# Nanobody swaps against a bacterial cupin type-2 domain-containing protein

Target sequence: MIINPEEVPIQNSTNYPDEFKSIVAGRFRQRLGNFAGLTNFGVNLVKLTPGSASALRHWHSSQDEFIYIVEGELTLITDAGEEILTPGMAAGFPKNEANGHHLVNRSTQDAVYLEVGDRSNNDTAYYPDEDLIAKPSDDGKSTIFTRKDGTSYD

Starting nanobody (both chains numbered sequentially): QVQLQESGGGLVQAGGSLRLSCTTSGLTSELLNVSWFRQAPGEEREFVGAIIVVTGNTDYADSVKGRFTISRDNAKNTFYLQMNSLKTEDTAVYYCAAVVLSRGPPFRVSAYWGQGTQVTVSS

The predicted pose of the binder on its target:
């Protein structure tokens, strides 16, 4: 199926607990994979406005992640430090590698990247900088956020 | 440590205006953006608008676009939300938030929130 980006809804929402929502306030996501009916992995085209992050810094137990910079300039932050990525550069994050990562737009212009992540019913997301863990719901259709001691954010 | 304080909330009739203020202090790290959120009873916080600190550019939720304006007073480290043509659906607690990048290592992006200020729009 050919995807015309103009037909794909833009989402600016997040399921993060309220205290973390501002981190991704300037993230605008088009779910290209879902629009085309893909189910084994997500493919999203993401715009980050200046001062915005792609996510809380995180890593996955069971999900491989891949990103590709389309436009602008983004800072990749990992456990090893920071690296500026420009168009044509890419990064991959293997599952079960405890290397927290995310992108931050520290430039003065919007940036665009492609993100790809596989889908697993048993994936846990870990957040090195926050008292936060994300796990799948029992039916696998949603994400449950808790503190690291297991208590709920609600 | 970063602290934010909102002020300027209150009771206003529909069609009226209010200006909210967010005063920032303790900024020892890079301030990336300042945003406004609101929360009506029984609802999740929703995005209202943001100002990108380095460019001064602003962005707004569709529900408030054209009615609300965010600005900054550089001399006072104060950010404003000018709310015009208020509707009863704008009734909420309004929060300002700052997204900050700390100097590393480790480099850390964090959010800081104010206590909130109540805006009530009567019909």
């Amino acid at each position: 199926m050919i995807i015309n980006p103009e037909e794909v809804p833009i989402q600016n929402s997040t399921n993060y607990p309220d205290e973390f929502k501002s981190i991704v306030a300037g993230r605008f996501r088009q779910r290209l994979g879902n629009f085309a009916g893909l189910t084994n992995f997500g493919v999203n085209l993401v715009k980050l406005t200046p001062g915005s992050a792609s996510a809380l810094r995180h890593w996955h137990s069971s999900q491989d992640e891949f990103i590709y910079i389309v436009e602008g300039e983004l800072t990749l932050i990992t456990d090893a430090g920071e690296e500026i990525l420009t168009p044509g550069m890419a990064a991959g994050f293997p599952k079960n590698e405890a290397n927290g990562h995310h992108l931050v737009n520290r430039s003065t212009q919007d940036a665009v990247y492609l993100e790809v992540g596989d889908r697993s019913n048993n994936d846990t997301a870990y957040y090195p900088d926050e008292d936060l863990i994300a796990k799948p719901s029992d039916d696998g259709k949603s994400t449950i956020f808790t503190r690291k001691d297991g208590t709920s954010y609600d | 440590q970063v602290q934010l304080q909102e002020s300027g909330g209150g009771l206003v009739q529909a069609g009226g205006s209010l200006r909210l203020s967010c005063t920032t202090s303790g900024l020892t790290s890079e301030l990336l953006n300042v945003s406004w959120f609101r929360q009506a009873p029984g609802e999740e916080r929703e995005f209202v608008g943001a100002i990108i600190v380095v460019t001064g550019n602003t962005d707004y939720a569709d529900s408030v676009k054209g009615r609300f304006t965010i600005s900054r007073d550089n001399a006072k480290n104060t950010f404003y939300l000018q709310m015009n043509s208020l509707k009863t659906e704008d009734t909420a607690v309004y929060y300002c938030a700052a997204v900050v990048l700390s100097r590393g290592p480790p480099f850390r992006v964090s959010a800081y929130w104010g206590q909130g200020t109540q805006v009530t729009v009567s019909s």

All structures and binding effects described here come from prediction rather than experiment.

## D59→N

Q: How does D59→N, in the nanobody's CDR2, compare with the starting design?

A: It is predicted to improve binding, and this variant becomes the reference for further swaps. D59 only grazes target F28, and the uncharged N59 has no lasting partner. Binder F107 also loses target G81, so the contacts do not explain the gain.

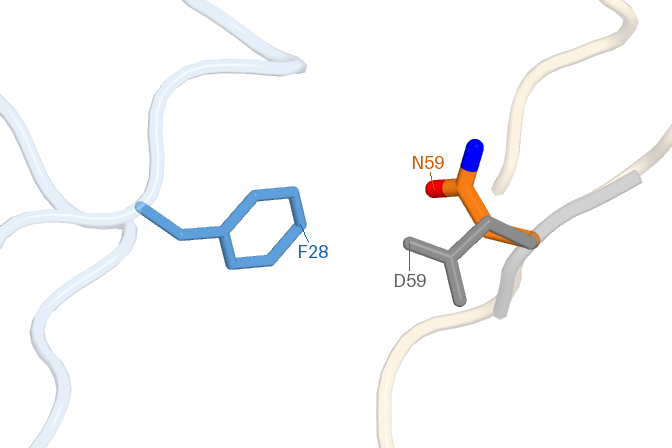
D59→N beside target F28, with the old side chain gray, the new one orange and the target blue. Each close-up shows one of several predicted models, with close polar atoms joined by dashes; some don't hold up in repeat predictions, and the text doesn't count them.

## V99→L

Q: What does lengthening a CDR3 side chain with V99→L do?

A: The modelled interaction gets weaker, so V99 stays. Valine rests against target S22 and I23, whereas leucine keeps only I23, and binder A111 loses its own I23 contact. The longer side chain may fit this target helix less neatly.

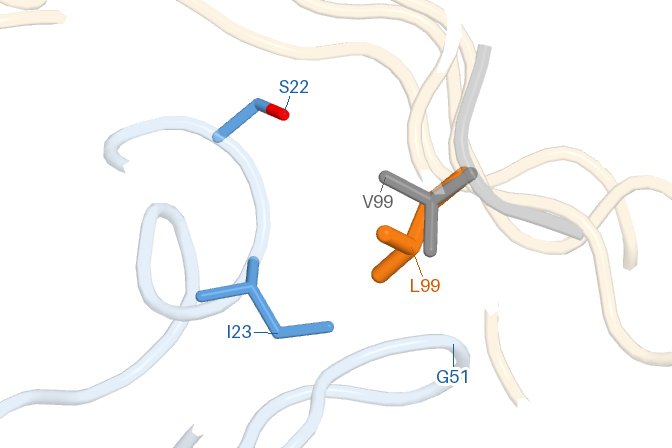
V99→L with target S22, I23 and G51.

## N33→F

Q: How does the CDR1 swap N33→F fare?

A: It is predicted to be strongly deleterious and is dropped. N33 hydrogen-bonds to the backbone of target G51, while the variant cannot be placed reliably on the target. Phenylalanine cannot make that bond and may be too bulky beside the loop.

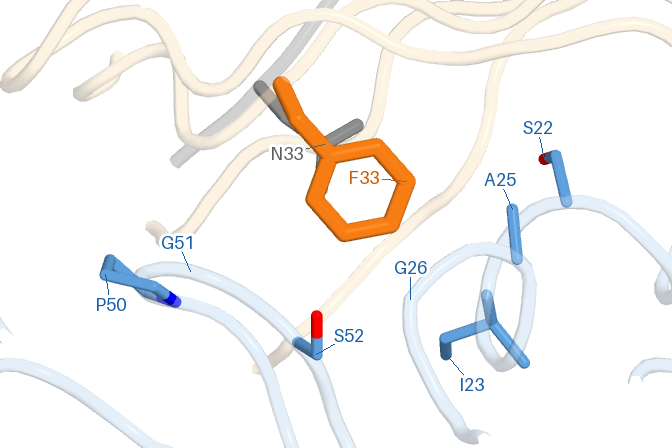
N33→F with target S22, I23, A25, G26, P50, G51 and S52.

## F107→Y and R108→K

Q: What follows from pairing F107→Y with R108→K in CDR3?

A: The pair is expected to enhance affinity and joins the reference. Y107 lies against target I77 and E82, as phenylalanine did. K108 still touches target D129, without arginine's salt bridge but also without its closeness to the positive target R57. Reduced repulsion may help, though neither swap can be credited alone.

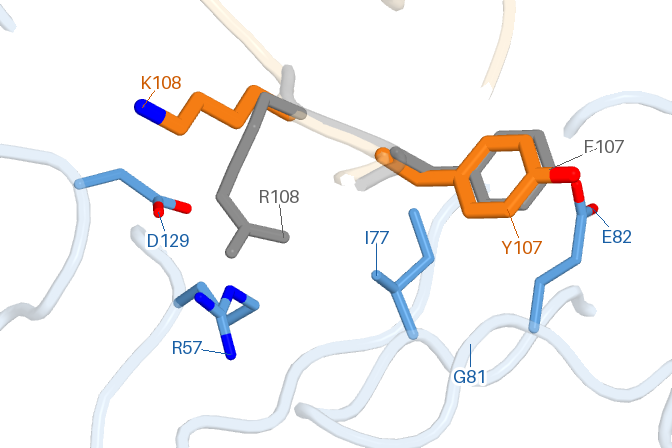
F107→Y and R108→K with target R57, I77, G81, E82 and D129.

## L101→Y

Q: Does L101→Y, in CDR3, change the prediction?

A: The modelled interaction gets much stronger, and Y101 is carried forward. Leucine contacts target R106. Tyrosine keeps that contact, reaches target I77 and hydrogen-bonds to target E82. Binder R103 also gains a salt bridge to E82, despite nearing the like-charged R106. A ring with a polar tip appears to suit this mix of nonpolar and charged surface.

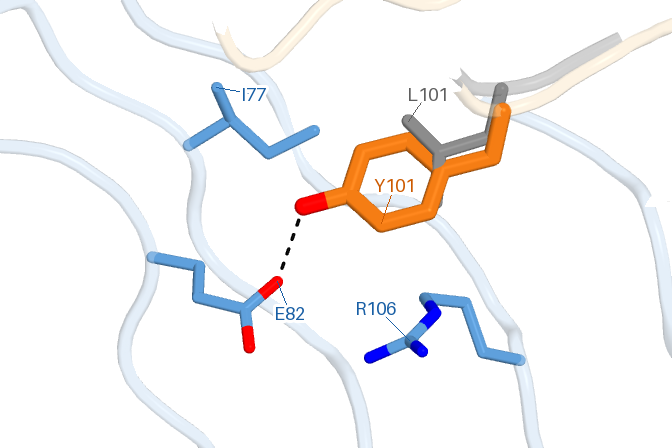
L101→Y with target I77, E82 and R106.

## N33→H and A111→L

Q: What is the effect of N33→H in CDR1 with A111→L in CDR3?

A: Together they are predicted to impair binding, so neither is kept. H33 touches target G51 but lacks asparagine's backbone hydrogen bond. L111 adds target F20 to alanine's I23 contact. Binder T55 gains target P50, while binder V109 loses target V104. The extra packing may not repay these losses.

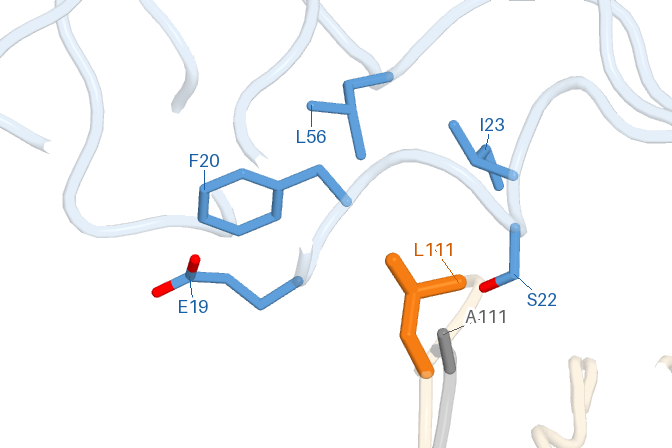
A111→L with target E19, F20, S22, I23 and L56.

## A97→V and Y101→F

Q: How do the CDR3 swaps A97→V and Y101→F perform together?

A: They are expected to reduce affinity sharply, and the reference stands. V97 meets target S22, which alanine only brushes. F101 retains target I77 and R106 but has no hydroxyl to bond with E82. Binder K108 gains a backbone bond to target D129, while binder Q39 and W113 lose target D18 and S22, respectively. The missing hydroxyl is a plausible cause, though not isolated.

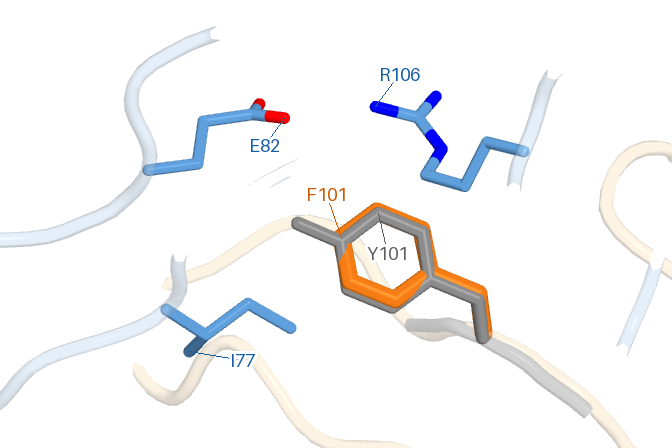
Y101→F with target I77, E82 and R106.

## Y101→H and R103→N

Q: What happens when CDR3 takes Y101→H and R103→N?

A: The combination is predicted to weaken binding greatly and is discarded. H101 preserves the bond to target E82 and contact with R106, but not with I77. N103 trades the E82 salt bridge for a hydrogen bond to target R106, and binder V109 loses target I23. A bond from position 101 to E82 seems insufficient by itself.

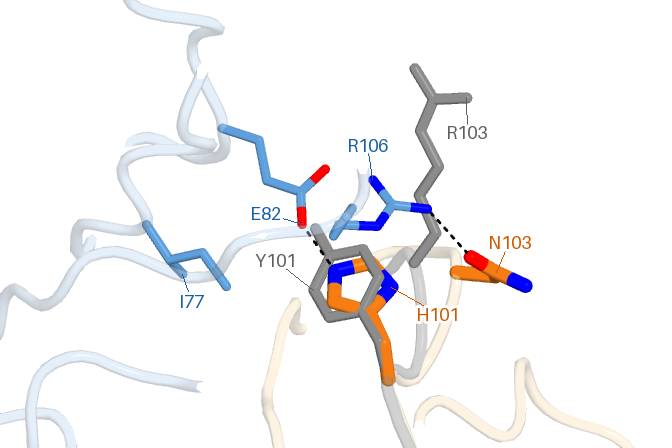
Y101→H and R103→N with target I77, E82 and R106.

## S35→F

Q: What comes of enlarging a CDR1 residue with S35→F?

A: The swap is predicted to be deleterious, so S35 remains. Serine scarcely reaches target S22, while phenylalanine contacts S22 and A25. Binder N33 gains contacts at target P50 and G51, but framework F47 loses target A25. The new ring may displace a neighbour more than it fills a gap.

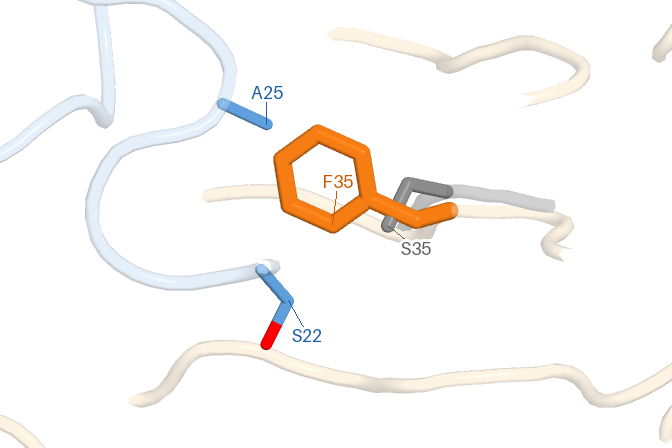
S35→F with target S22 and A25.

## V109→A

Q: How does trimming a CDR3 side chain with V109→A turn out?

A: It is predicted to impair binding severely, and V109 is retained. Valine nestles among target I23, H102 and V104, whereas the alanine variant yields no dependable binding arrangement. Its lone methyl group probably leaves this largely nonpolar spot underfilled.

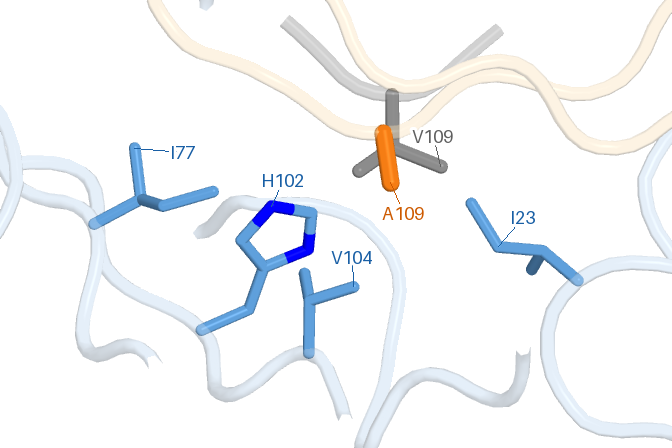
V109→A with target I23, I77, H102 and V104.

## T55→S and K108→Y

Q: What results from T55→S in CDR2 plus K108→Y in CDR3?

A: The modelled interaction gets much weaker, leaving the reference unchanged. Binder residue 55 all but loses its contact with target T108, as does binder residue 108 with target D129. Binder R103's salt bridge to target E82 also disappears. Losing threonine's methyl group, or lysine's charge near an aspartate, could each contribute.

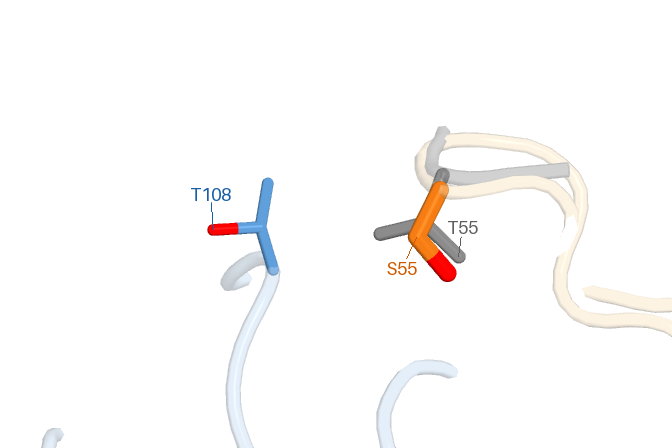
T55→S with target T108.

## I52→P and A97→P

Q: What do two prolines, I52→P in CDR2 and A97→P in CDR3, do?

A: They are predicted to be beneficial, and both enter the reference. P52 keeps isoleucine's contact with target P50, which binder T55 now reaches too. P97 sits against target S22 more fully than alanine. Proline restricts the backbone and may steady these loops, although the two contributions cannot be separated.

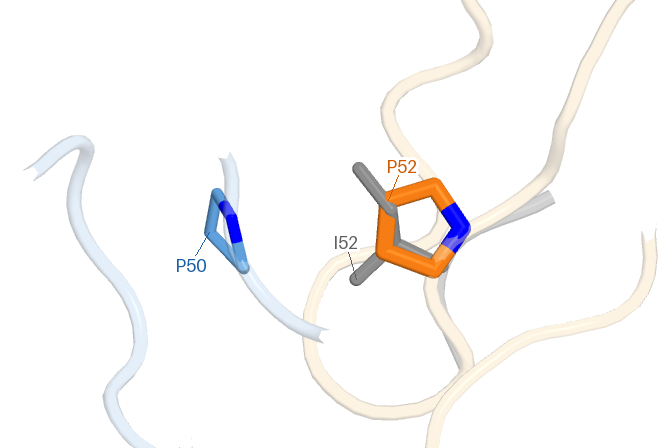
I52→P with target P50.

## Y101→F and V109→P

Q: How does CDR3 respond to Y101→F with V109→P?

A: The pair is predicted to weaken binding and is set aside. F101 leaves target I77, E82 and R106 for G51, S52, A53 and V104, while residue 109 moves from target H102 and V104 to I23. Binder L31, F37 and F47 gain contacts, but binder E30 and R103 lose their salt bridges and L32 loses target G51. The nanobody seems to settle into a shifted fit.

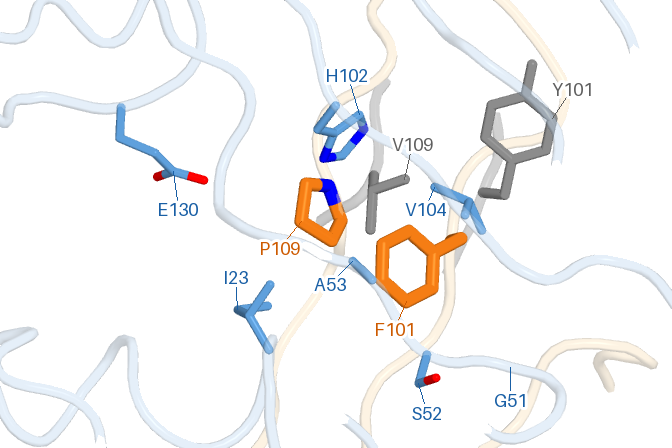
Y101→F and V109→P with target I23, G51, S52, A53, H102, V104 and E130.

## V99→I and R103→Y

Q: Where do V99→I and R103→Y, both in CDR3, leave the design?

A: Affinity is expected to fall steeply, so both are rejected. I99 contacts target S22 and I23 just as valine does. Y103 touches and hydrogen-bonds to target R106 but gives up the salt bridge to E82. That lost charge pair is the likelier cause, though isoleucine's extra bulk may also matter.

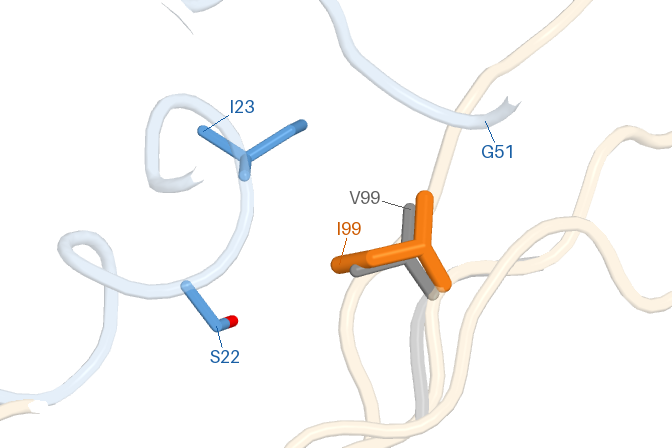
V99→I with target S22, I23 and G51.

## E30→S and Y107→P

Q: What is the outcome of E30→S in CDR1 with Y107→P in CDR3?

A: The pair is predicted to be roughly neutral, and the reference is kept. S30 forfeits the salt bridge to target R106 and finds no stable replacement. P107 holds tyrosine's contacts with target G81 and E82 and adds I77, while binder P106 gains target D79. These changes may offset one another, or each may matter little.

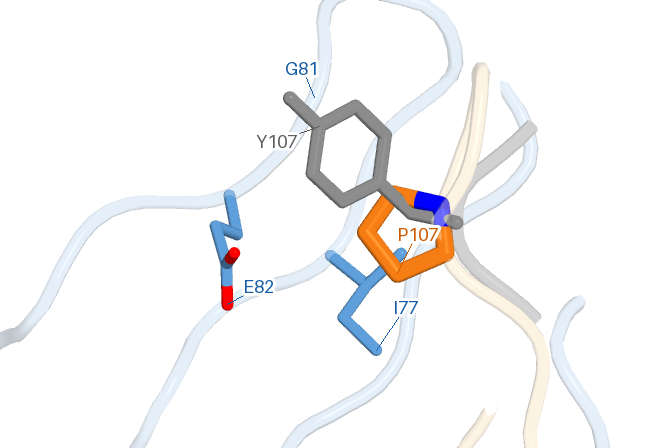
Y107→P with target I77, G81 and E82.

## V109→E

Q: What does introducing a charge into CDR3 with V109→E do?

A: It is predicted to be highly deleterious and is not adopted. E109 keeps target V104, loses H102 and forms a salt bridge to target R106, which binder E30 gives up. Binder T55 and V99 lose target T108 and I23, respectively, although binder F37, F47 and N59 gain contacts. A carboxylate probably suits valine's nonpolar site poorly.

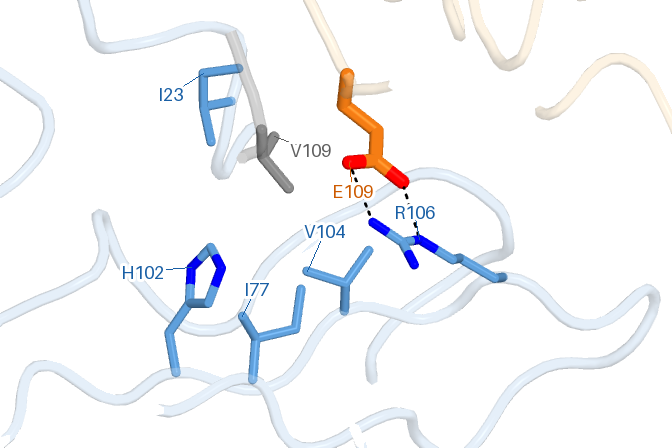
V109→E with target I23, I77, H102, V104 and R106.

## K108→A and V109→F

Q: How do the adjacent CDR3 swaps K108→A and V109→F fare?

A: They are expected to reduce affinity greatly, so neither stays. In the reference, K108 touches target D129 and V109 touches target H102 and V104. The variant has no trustworthy modelled placement. Alanine removes reach and charge, and phenylalanine may overfill valine's site.

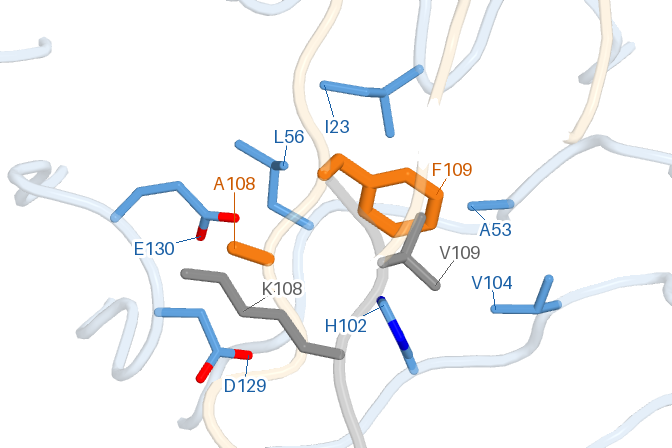
K108→A and V109→F with target I23, A53, L56, H102, V104, D129 and E130.

## P52→L and Y101→K

Q: What follows from P52→L in CDR2 with Y101→K in CDR3?

A: The modelled interaction gets far weaker, and the reference holds. L52 still touches target P50, but binder T55 no longer does. K101 keeps target I77 and R106 and forms a salt bridge to E82, while binder R103 loses its own. Binder K108 gains a backbone bond to target D129. Lysine may merely replace R103 at E82 while putting its own positive charge beside R106.

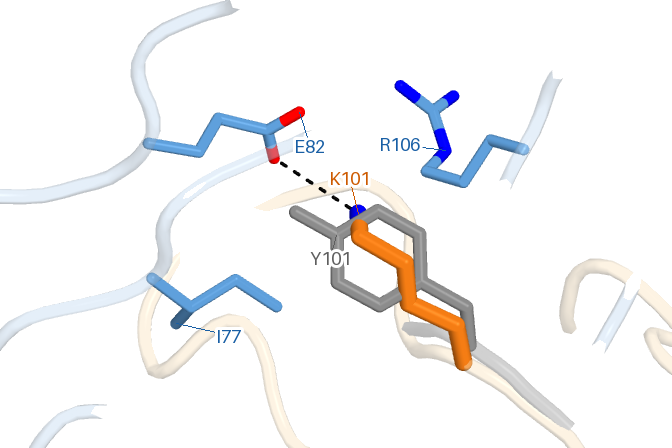
Y101→K with target I77, E82 and R106.

## The resulting design

The best design overall carries I52→P, D59→N, A97→P, L101→Y, F107→Y and R108→K. It is predicted to bind much more strongly than the start, with a confidently modelled interface.

Final nanobody: QVQLQESGGGLVQAGGSLRLSCTTSGLTSELLNVSWFRQAPGEEREFVGAIPVVTGNTNYADSVKGRFTISRDNAKNTFYLQMNSLKTEDTAVYYCPAVVYSRGPPYKVSAYWGQGTQVTVSS

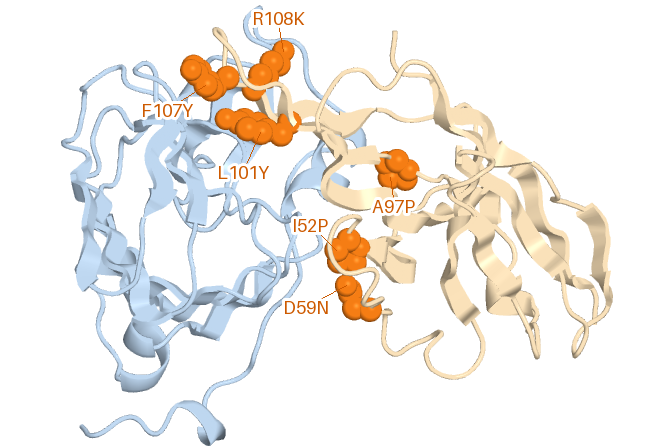
The whole final complex, with the target pale blue, the nanobody pale orange and side chains that differ from the start as orange spheres.

## What this target wants

The predictions favor a CDR3 built around Y101 and V109. Tyrosine spans target I77 and R106 while bonding to E82, and valine supplies a compact nonpolar fit against target H102 and V104. Variants that keep binder R103 paired with target E82 and K108 beside target D129 are also preferred, though these positions were only changed alongside others.

Elsewhere, the models favor binder V99 against target S22 and I23, a small residue at 35, and N33 bonding to the backbone of target G51. The prolines at 52 and 97 are supported as a pair. Framework F37, Q39, E44, R45, F47 and W113 complete the interface along target D18 to A25. Binder positions 30 and 107 appear more tolerant, at least when changed together.

The predictions argue against bulky rings at binder positions 33 and 35, leucine at 99, and shrinking or charging 109. They also discourage swaps whose new contacts come at the cost of the network around target E82.